Scientist: The target is an ASCH domain-containing protein from Segatella: MITVEDIQIKVYQLLKEKLKAVKLTGSVGYTRHDFTKEDVIILSKGSEGSSDLCAGSIVVNIHVPDIKRKKKDGSILYDINFPRLMEIRTATIEALNSYYNAEEGYNWVISHLDPATKEQDKDEHFFPVYLEIYIRHNK

The starting minibinder is: SEAERLYREYMRRLRRIPRGDLDAEIALEREMHRAFFRLPESRDPRERRERDRLAEELMAEFRRRRRR

A model of the two together, with the target as the first chain:
């Protein structure tokens, strides 16, 4: 029987291959190791906020460090790197296009996109991309 | 069949979404996946394959719109 965690591994494998061309300074993974890098992180979120039909949800968080700018008075501004965030999100959406595996009895769909969010206590912003996971247990 | 009815309905609705309205396309695709998932499982393997074929054709159309 396939689980959401099995599907999370499939999402990881797909993104690791499909995002090679964007040349992340960090990696595709499940956890972050260097908060100064670009990372794409895949998390299982369970059923919170999902419909009564889905088996669970996966969130793909795209992390991009802010642009550091030094002002004339010596203070530092941290600006969102929106063009880079958009570039990686576009590639991520294309890689994660709705997926239907009739043979293994599951599918996923992007359920919604949220705006870029400032990461608390870090000089970065991230885009979440939400997946709903559907599993047929009786074939 | 109900799968054919869903296919025609969602194809029609997709064609009415203005090009570039990504949020509307995502919302419609989610609705379509749920509608196909709600279909009763037929005991006939041919009906199950046709359902899956129609769902895959719809997904291909959503992908085609995003390539522009």
């Amino acid at each position: 029987m396939i689980t959401v965690e099995d599907i999370q591994i499939k999402v990881y494998q797909l993104l690791k291959e499909k995002l090679k061309a964007v040349k992340l300074t960090g990696s595709v993974g499940y956890t972050r190791h260097d908060f100064t890098k670009e990372d794409v992180i895949i998390l299982s979120k369970g059923s919170e906020g999902s419909s009564d039909l889905c088996a669970g949800s996966i969130v793909v968080n795209i992390h991009v460090p802010d642009i550091k700018r030094k002002k004339k008075d010596g203070s530092i501004l941290y600006d969102i790197n929106f063009p880079r965030l958009m570039e990686i999100r576009t590639a991520t959406i294309e890689a994660l296009n709705s997926y239907y595996n009739a043979e293994e009895g599951y599918n996923w769909v992007i359920s919604h996109l949220d705006p870029a969010t400032k990461e608390q206590d870090k000089d970065e912003h991230f885009f979440p991309v939400y997946l709903e996971i559907y599993i047929r247990h009786n074939k | 069949s109900e799968a054919e009815r869903l296919y025609r309905e969602y194809m029609r609705r997709l064609r009415r979404i203005p090009r570039g309205d990504l949020d509307a396309e995502i919302a419609l695709e989610r609705e379509m996946h749920r509608a196909f998932f709600r279909l009763p499982e037929s005991r006939d393997p041919r009906e199950r394959r046709e359902r899956d074929r129609l769902a895959e054709e719809l997904m291909a159309e959503f992908r085609r719109r995003r390539r522009r």

Colleague: Every structure and every effect on binding here comes from computation rather than measurement.

Scientist: What happens if the binder takes arginine 38 to tyrosine in helix 2 and aspartate 52 to tryptophan in helix 3?

Colleague: Predicted affinity falls sharply. Arg38 originally rests on target Leu53, while binder Asp52 hydrogen-bonds to target Tyr100 and touches Ala102. The candidate has no reliable bound arrangement. Bulky rings may fit poorly here, but neither replacement can be blamed alone.

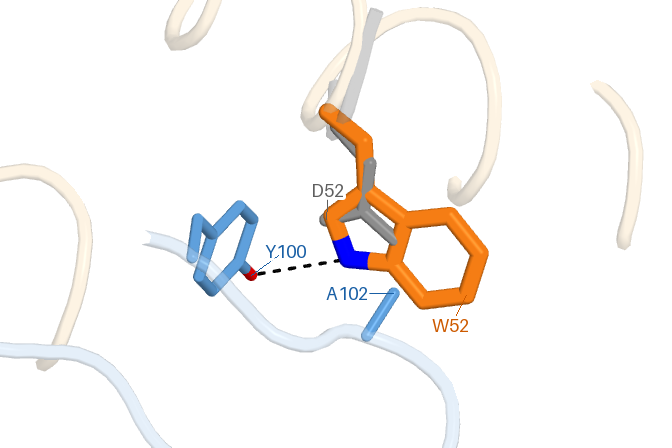
Aspartate 52 to tryptophan, with the old side chain gray, the new one orange, and target Tyr100 and Ala102 blue. Only one of the repeated predictions is pictured each time, with dashes for its possible hydrogen bonds; the discussion ignores those that don't recur across predictions.

Scientist: What about arginine 63 to aspartate, in helix 3?

Colleague: That is predicted to be highly deleterious. Arg63 lies against target Asn97, and with aspartate the binder's placement becomes uncertain. A short, negatively charged side chain may be unwelcome there.

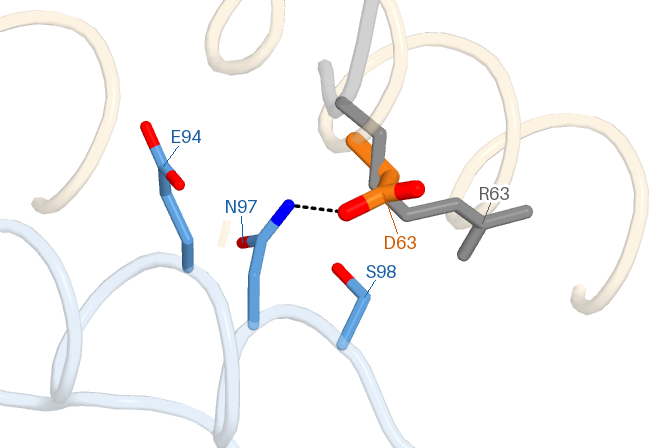
Arginine 63 to aspartate, with target Glu94, Asn97 and Ser98.

Scientist: And leucine 22 to proline, in helix 2?

Colleague: It is computed to be very unfavorable. Leu22 makes a hydrophobic contact with target Leu113, whereas the candidate finds no dependable position. Proline lacks a backbone amide hydrogen and may distort the helix.

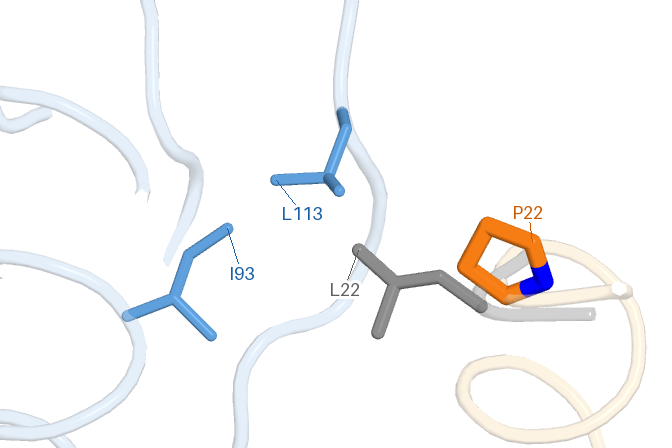
Leucine 22 to proline, with target Ile93 and Leu113.

Scientist: Suppose helix 2 takes phenylalanine 36 to serine and arginine 38 to lysine.

Colleague: The pair is predicted to be damaging. Phe36 only grazes target Arg136, and Arg38 leans on target Leu53. Both replacements reduce the surface available for packing, but the new complex is too uncertain to reveal a cause.

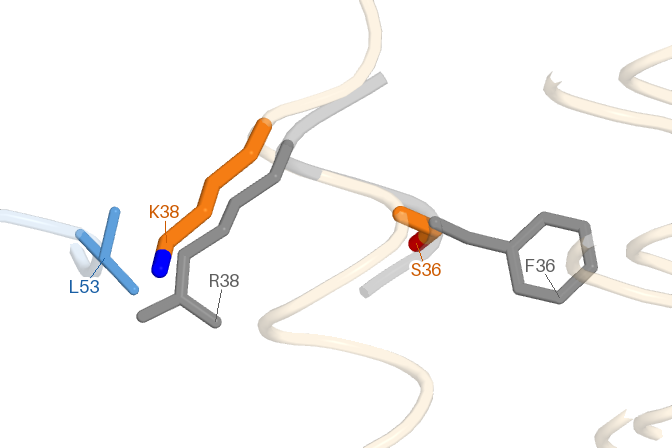
Arginine 38 to lysine and phenylalanine 36 to serine, with target Leu53.

Scientist: How does arginine 34 to asparagine fare in that helix?

Colleague: Predicted affinity falls steeply. Arg34 forms a salt bridge with the target's Asp52 and lies along its Leu53 and Tyr134. Asparagine probably lacks the reach and charge to substitute, and no convincing complex emerges. The starting design remains the template.

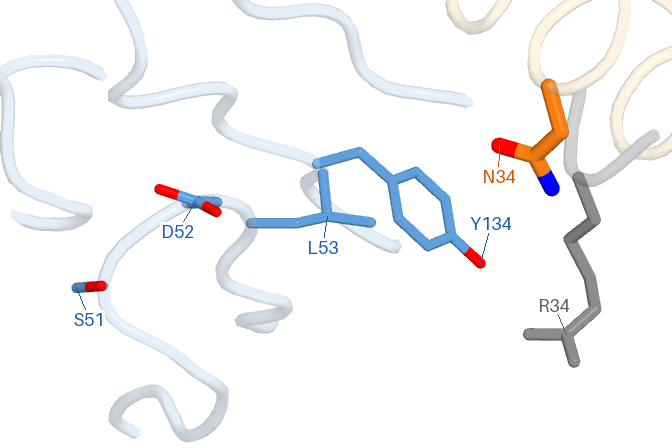
Arginine 34 to asparagine, with target Ser51, Asp52, Leu53 and Tyr134.

Scientist: What does methionine 59 to isoleucine do in helix 3?

Colleague: It is predicted to be beneficial, and this candidate becomes the template. Met59 covers target Ser98, Tyr99 and Tyr100; isoleucine keeps Ser98 and Tyr99. Meanwhile, target Arg136 loses both its salt bridge to binder Glu41 and its proximity to the like-charged binder Arg51. A compact, less flexible hydrophobic side chain may suit this strand, though the contacts don't settle it.

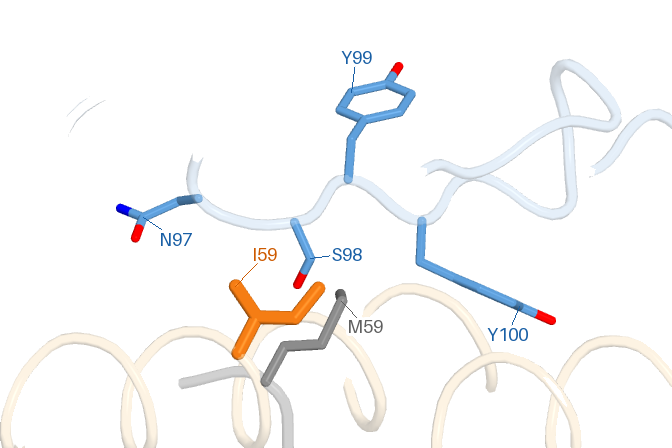
Methionine 59 to isoleucine, with target Asn97, Ser98, Tyr99 and Tyr100.

Scientist: And phenylalanine 37 to histidine in helix 2, with arginine 63 to asparagine?

Colleague: Predicted affinity rises, so both enter the template. Phe37 touches target Leu53, Tyr134, Ile135 and Arg136, while histidine retains only Tyr134. Asn63, like the arginine, meets target Asn97. Binder Arg48 and Arg51 also approach like charges on target Lys139 and Arg136, respectively. These contacts don't explain the gain, and neither replacement can take sole credit.

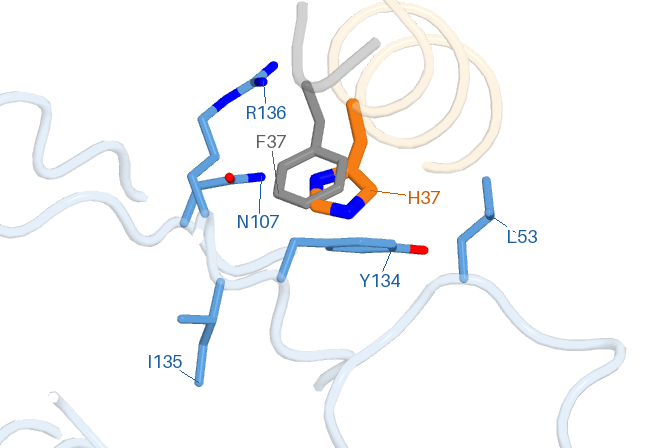
Phenylalanine 37 to histidine, with target Leu53, Asn107, Tyr134, Ile135 and Arg136.

Scientist: What about arginine 66 to lysine, in helix 3?

Colleague: That is predicted to be neutral, and the template keeps arginine. Its hydrogen bond to target Asn97 gives way to glancing contacts with Ile93, Asn97 and Ser98, and binder Arg48 leaves target Lys139. The bond may matter little, or reduced repulsion may offset its loss.

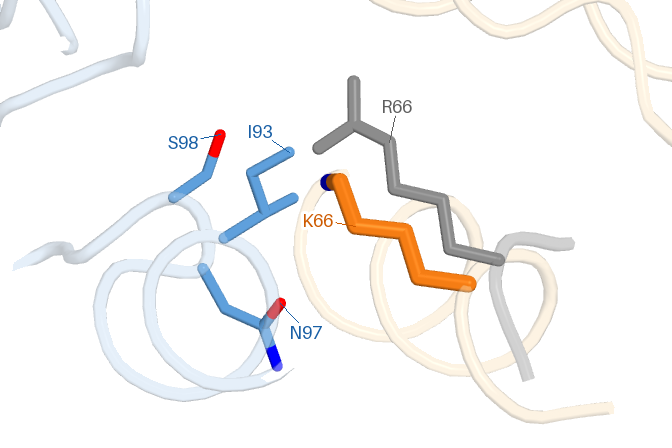
Arginine 66 to lysine, with target Ile93, Asn97 and Ser98.

Scientist: Take isoleucine 26 to serine and glutamate 29 to phenylalanine, both in helix 2.

Colleague: Together they are predicted to be severely damaging. Ile26 nestles against target Ile110 and Leu113, while Glu29 hydrogen-bonds to target Ser98 and touches Val109. The candidate cannot be placed reliably, plausibly because serine gives up hydrophobic packing and phenylalanine cannot supply that bond.

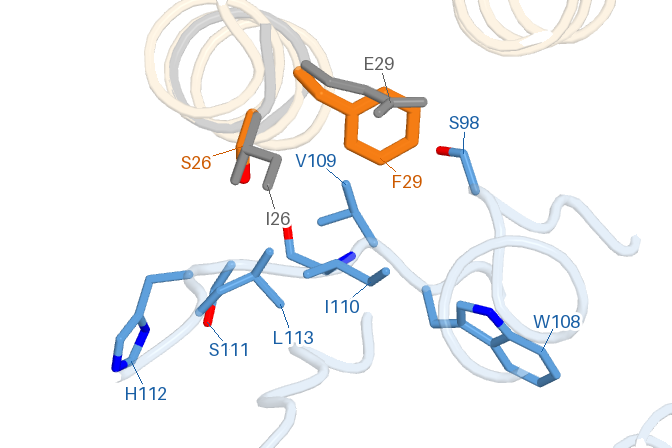
Isoleucine 26 to serine and glutamate 29 to phenylalanine, laid onto the earlier design's pose, with target Ser98 and Trp108 through Leu113.

Scientist: And glutamate 29 to aspartate?

Colleague: This is computed to be favorable and joins the template. Aspartate keeps the hydrogen bond to target Ser98 and the Val109 contact, but no longer presses against Ser98. Binder Arg48 also moves away from target Lys139. The shorter acid may make the same bond with less crowding.

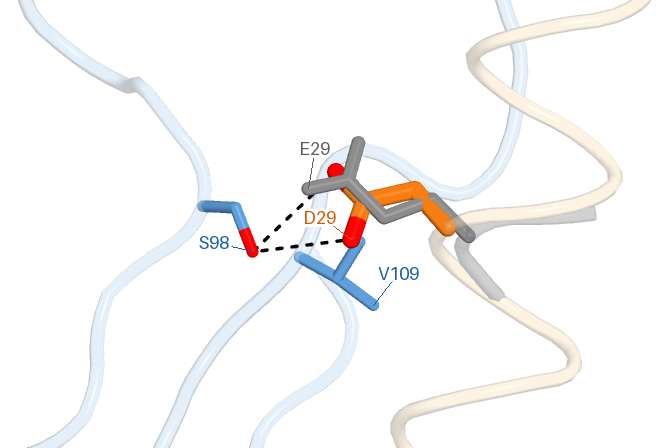
Glutamate 29 to aspartate, with target Ser98 and Val109.

Scientist: What follows from aspartate 29 to glutamine plus aspartate 52 to asparagine in the binder?

Colleague: A large fall in predicted affinity. Gln29 still bonds to target Ser98, but Asn52 trades the bond to target Tyr100 for bonds to Asn101 and the Ala102 backbone. Among other shifts, binder Glu56 and Ile59 lose contact with Tyr100 as binder Phe36 gains it. Helix 3 may be seated less well, though either replacement could be responsible.

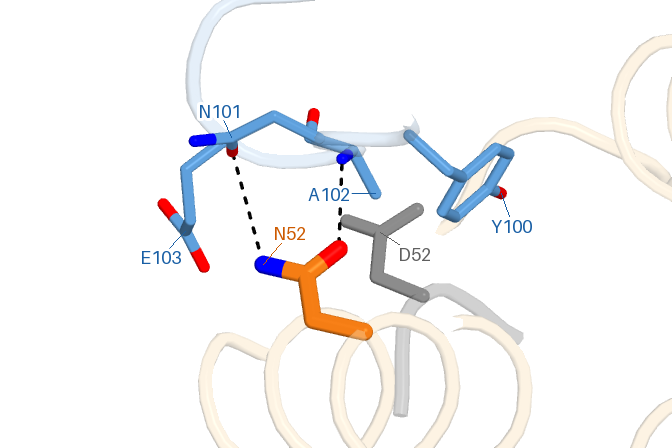
Aspartate 52 to asparagine, with target Tyr100, Asn101, Ala102 and Glu103.

Scientist: How about leucine 39 to tryptophan, in the loop after helix 2, with arginine 51 to tyrosine in helix 3?

Colleague: The combination is predicted to be deleterious. Leu39 brushes target Arg136, while tryptophan finds no lasting contact. Tyr51 removes a like charge beside Arg136, but gives up packing there and only skims target Tyr100. The lost packing may outweigh any electrostatic relief.

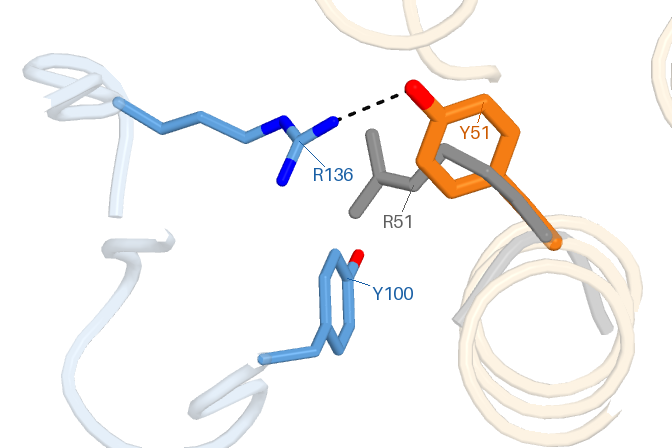
Arginine 51 to tyrosine, with target Tyr100 and Arg136.

Scientist: What does glutamate 56 to tyrosine do in helix 3?

Colleague: It is predicted to be tolerated, with no clear gain, so the template stands. Tyrosine keeps glutamate's contact with target Tyr100, adds packing on Ala102 and hydrogen-bonds to that residue's backbone. Extra contacts need not raise predicted affinity.

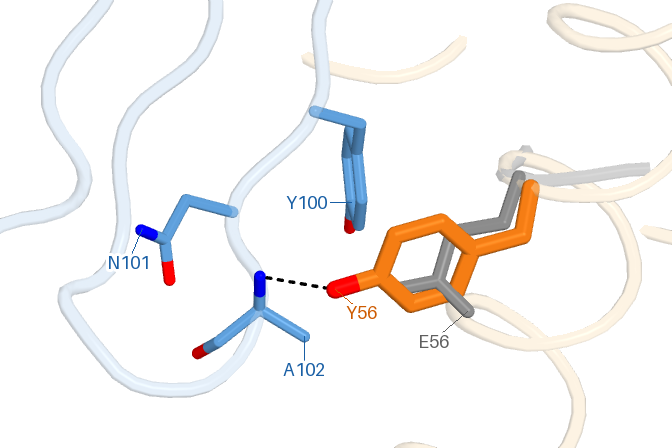
Glutamate 56 to tyrosine, with target Tyr100, Asn101 and Ala102.

Scientist: And glutamate 56 to tyrosine together with its neighbor, alanine 55 to phenylalanine?

Colleague: That candidate is predicted to be advantageous and becomes the template. Tyr56 makes the same contacts as it does alone. Ala55 touches only target Tyr100, whereas phenylalanine also reaches Asn107, perhaps filling spare room. Since Tyr56 alone changes little, Phe55 appears to make the difference, although it may need the tyrosine beside it.

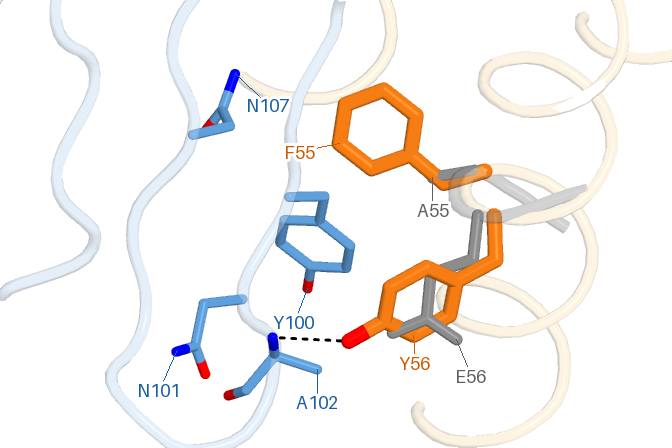
Glutamate 56 to tyrosine and alanine 55 to phenylalanine, with target Tyr100, Asn101, Ala102 and Asn107.

Scientist: What about arginine 30 to alanine, in helix 2?

Colleague: Predicted affinity hardly moves, and Arg30 stays. Alanine keeps contact with target Val109 and Ser111 but loses the salt bridge to Glu132. Binder Arg34 picks up that bridge, which may compensate.

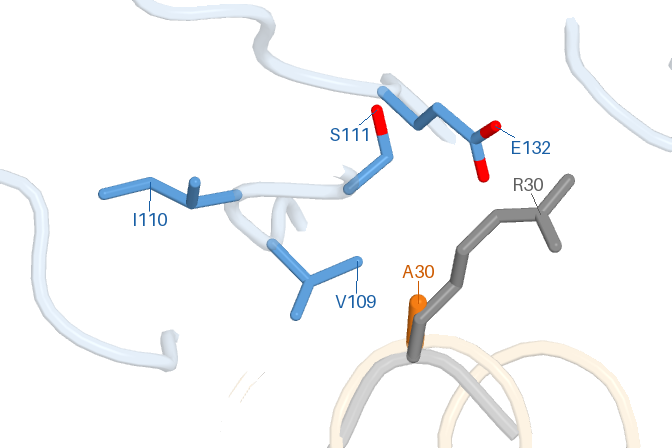
Arginine 30 to alanine, with target Val109, Ile110, Ser111 and Glu132.

Scientist: And aspartate 29 to asparagine?

Colleague: It is predicted to be neutral, leaving the template unchanged. Asparagine preserves the hydrogen bond to target Ser98 and the contact with Val109, while binder Asn63 exchanges packing for a bond to target Asn97. Length and hydrogen bonding seem to matter more than charge at position 29.

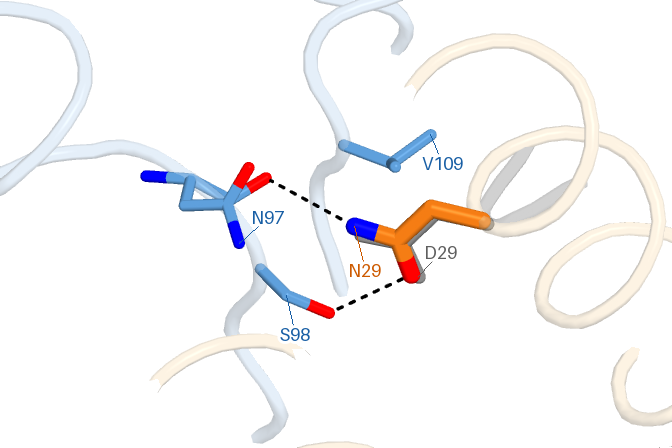
Aspartate 29 to asparagine, with target Asn97, Ser98 and Val109.

Scientist: Consider arginine 30 to asparagine with histidine 37 to isoleucine.

Colleague: The pair is computed to be unfavorable. Asn30 turns the salt bridge with target Glu132 into a hydrogen bond and loses Val109. Ile37 keeps target Tyr134 but leaves Leu53, which histidine touches in this template, for Tyr100 and Arg136. Binder Phe55 also loses target Asn107. Alanine's tolerance at position 30 casts suspicion on Ile37, without isolating it.

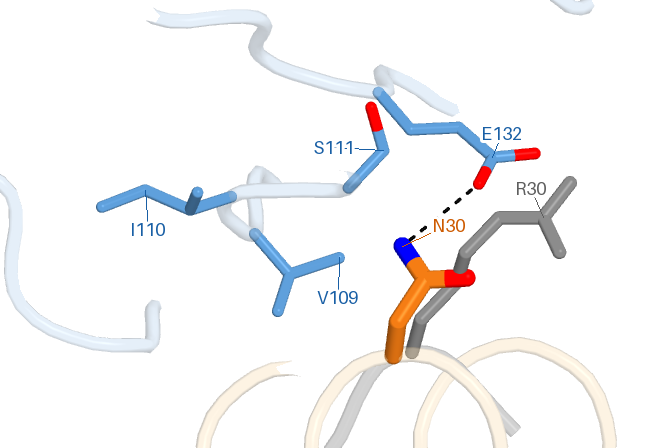
Arginine 30 to asparagine, with target Val109, Ile110, Ser111 and Glu132.

Scientist: What about aspartate 29 to threonine with arginine 34 to leucine?

Colleague: These are predicted to be strongly deleterious. Thr29 still touches target Val109 but loses the hydrogen bond to Ser98. Leu34 sits against target Leu53 and Tyr134 without arginine's bond to Tyr134. Binder Ile59 and Asn63 also lose packing on Ser98. Hydrophobic contact apparently cannot make up for these combined losses.

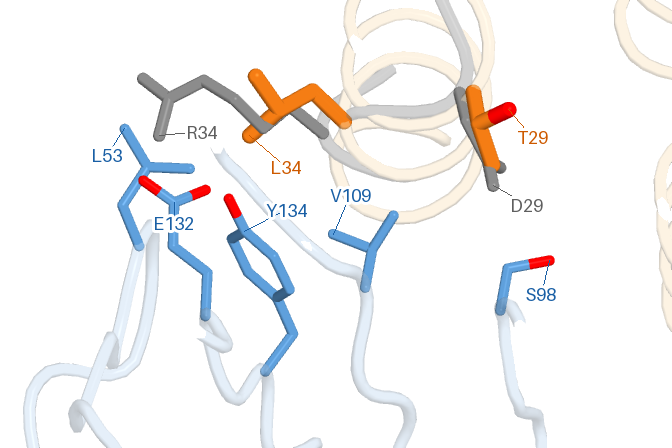
Arginine 34 to leucine and aspartate 29 to threonine, with target Leu53, Ser98, Val109, Glu132 and Tyr134.

Scientist: And leucine 22 to glutamine?

Colleague: It is predicted to be tolerated, without benefit, so leucine stays. Packing on target Leu113 fades to light contact with Ile93 and Leu113, while binder Arg66 gains a bond to the Ile93 backbone. This suggests that proline's problem here lies more in backbone shape than in lost packing.

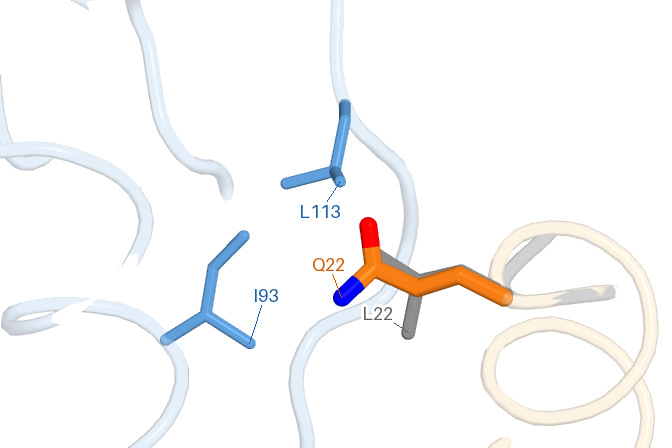
Leucine 22 to glutamine, with target Ile93 and Leu113.

Scientist: Which design comes out best overall?

Colleague: The template carrying Asp29, His37, Phe55, Tyr56, Ile59 and Asn63 is computed to be far more favorable than the start, with a confidently modelled interface. Its sequence is: SEAERLYREYMRRLRRIPRGDLDAEIALDREMHRAFHRLPESRDPRERRERDRLFYELIAEFNRRRRR

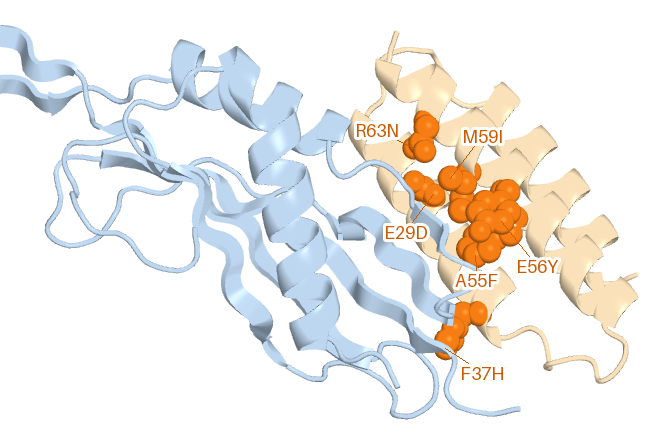
The whole final complex, with the target pale blue, the binder pale orange and side chains that differ from the start as orange spheres.

Scientist: So what does this target want from a binder?

Colleague: The predictions favor two helices laid against its strands. On helix 2, they favor a short hydrogen-bonding side chain at position 29, aspartate or asparagine, facing target Ser98, and a long, polar Arg34 beside target Tyr134. Hydrophobic Ile26 covers target Ile110 and Leu113, and His37 meets target Leu53 and Tyr134, though neither is varied alone. Binder His33 bonds to target Ser98 and Asn107 but is never replaced.

On helix 3, they favor surrounding target Tyr100 with a hydrogen-bonding Asp52, aromatic Phe55 and Tyr56, and a branched, hydrophobic Ile59, with uncharged Asn63 beside target Asn97 and Ser98. There is some latitude at binder positions 22, 30 and 66, which accept glutamine, alanine and lysine, respectively.

The predictions argue against proline at 22, asparagine at 34 and aspartate at 63. Paired replacements also suggest, less directly, avoiding a small polar residue at 26, replacement of Arg38, and loss of the hydrogen bonds to target Ser98 and Tyr100.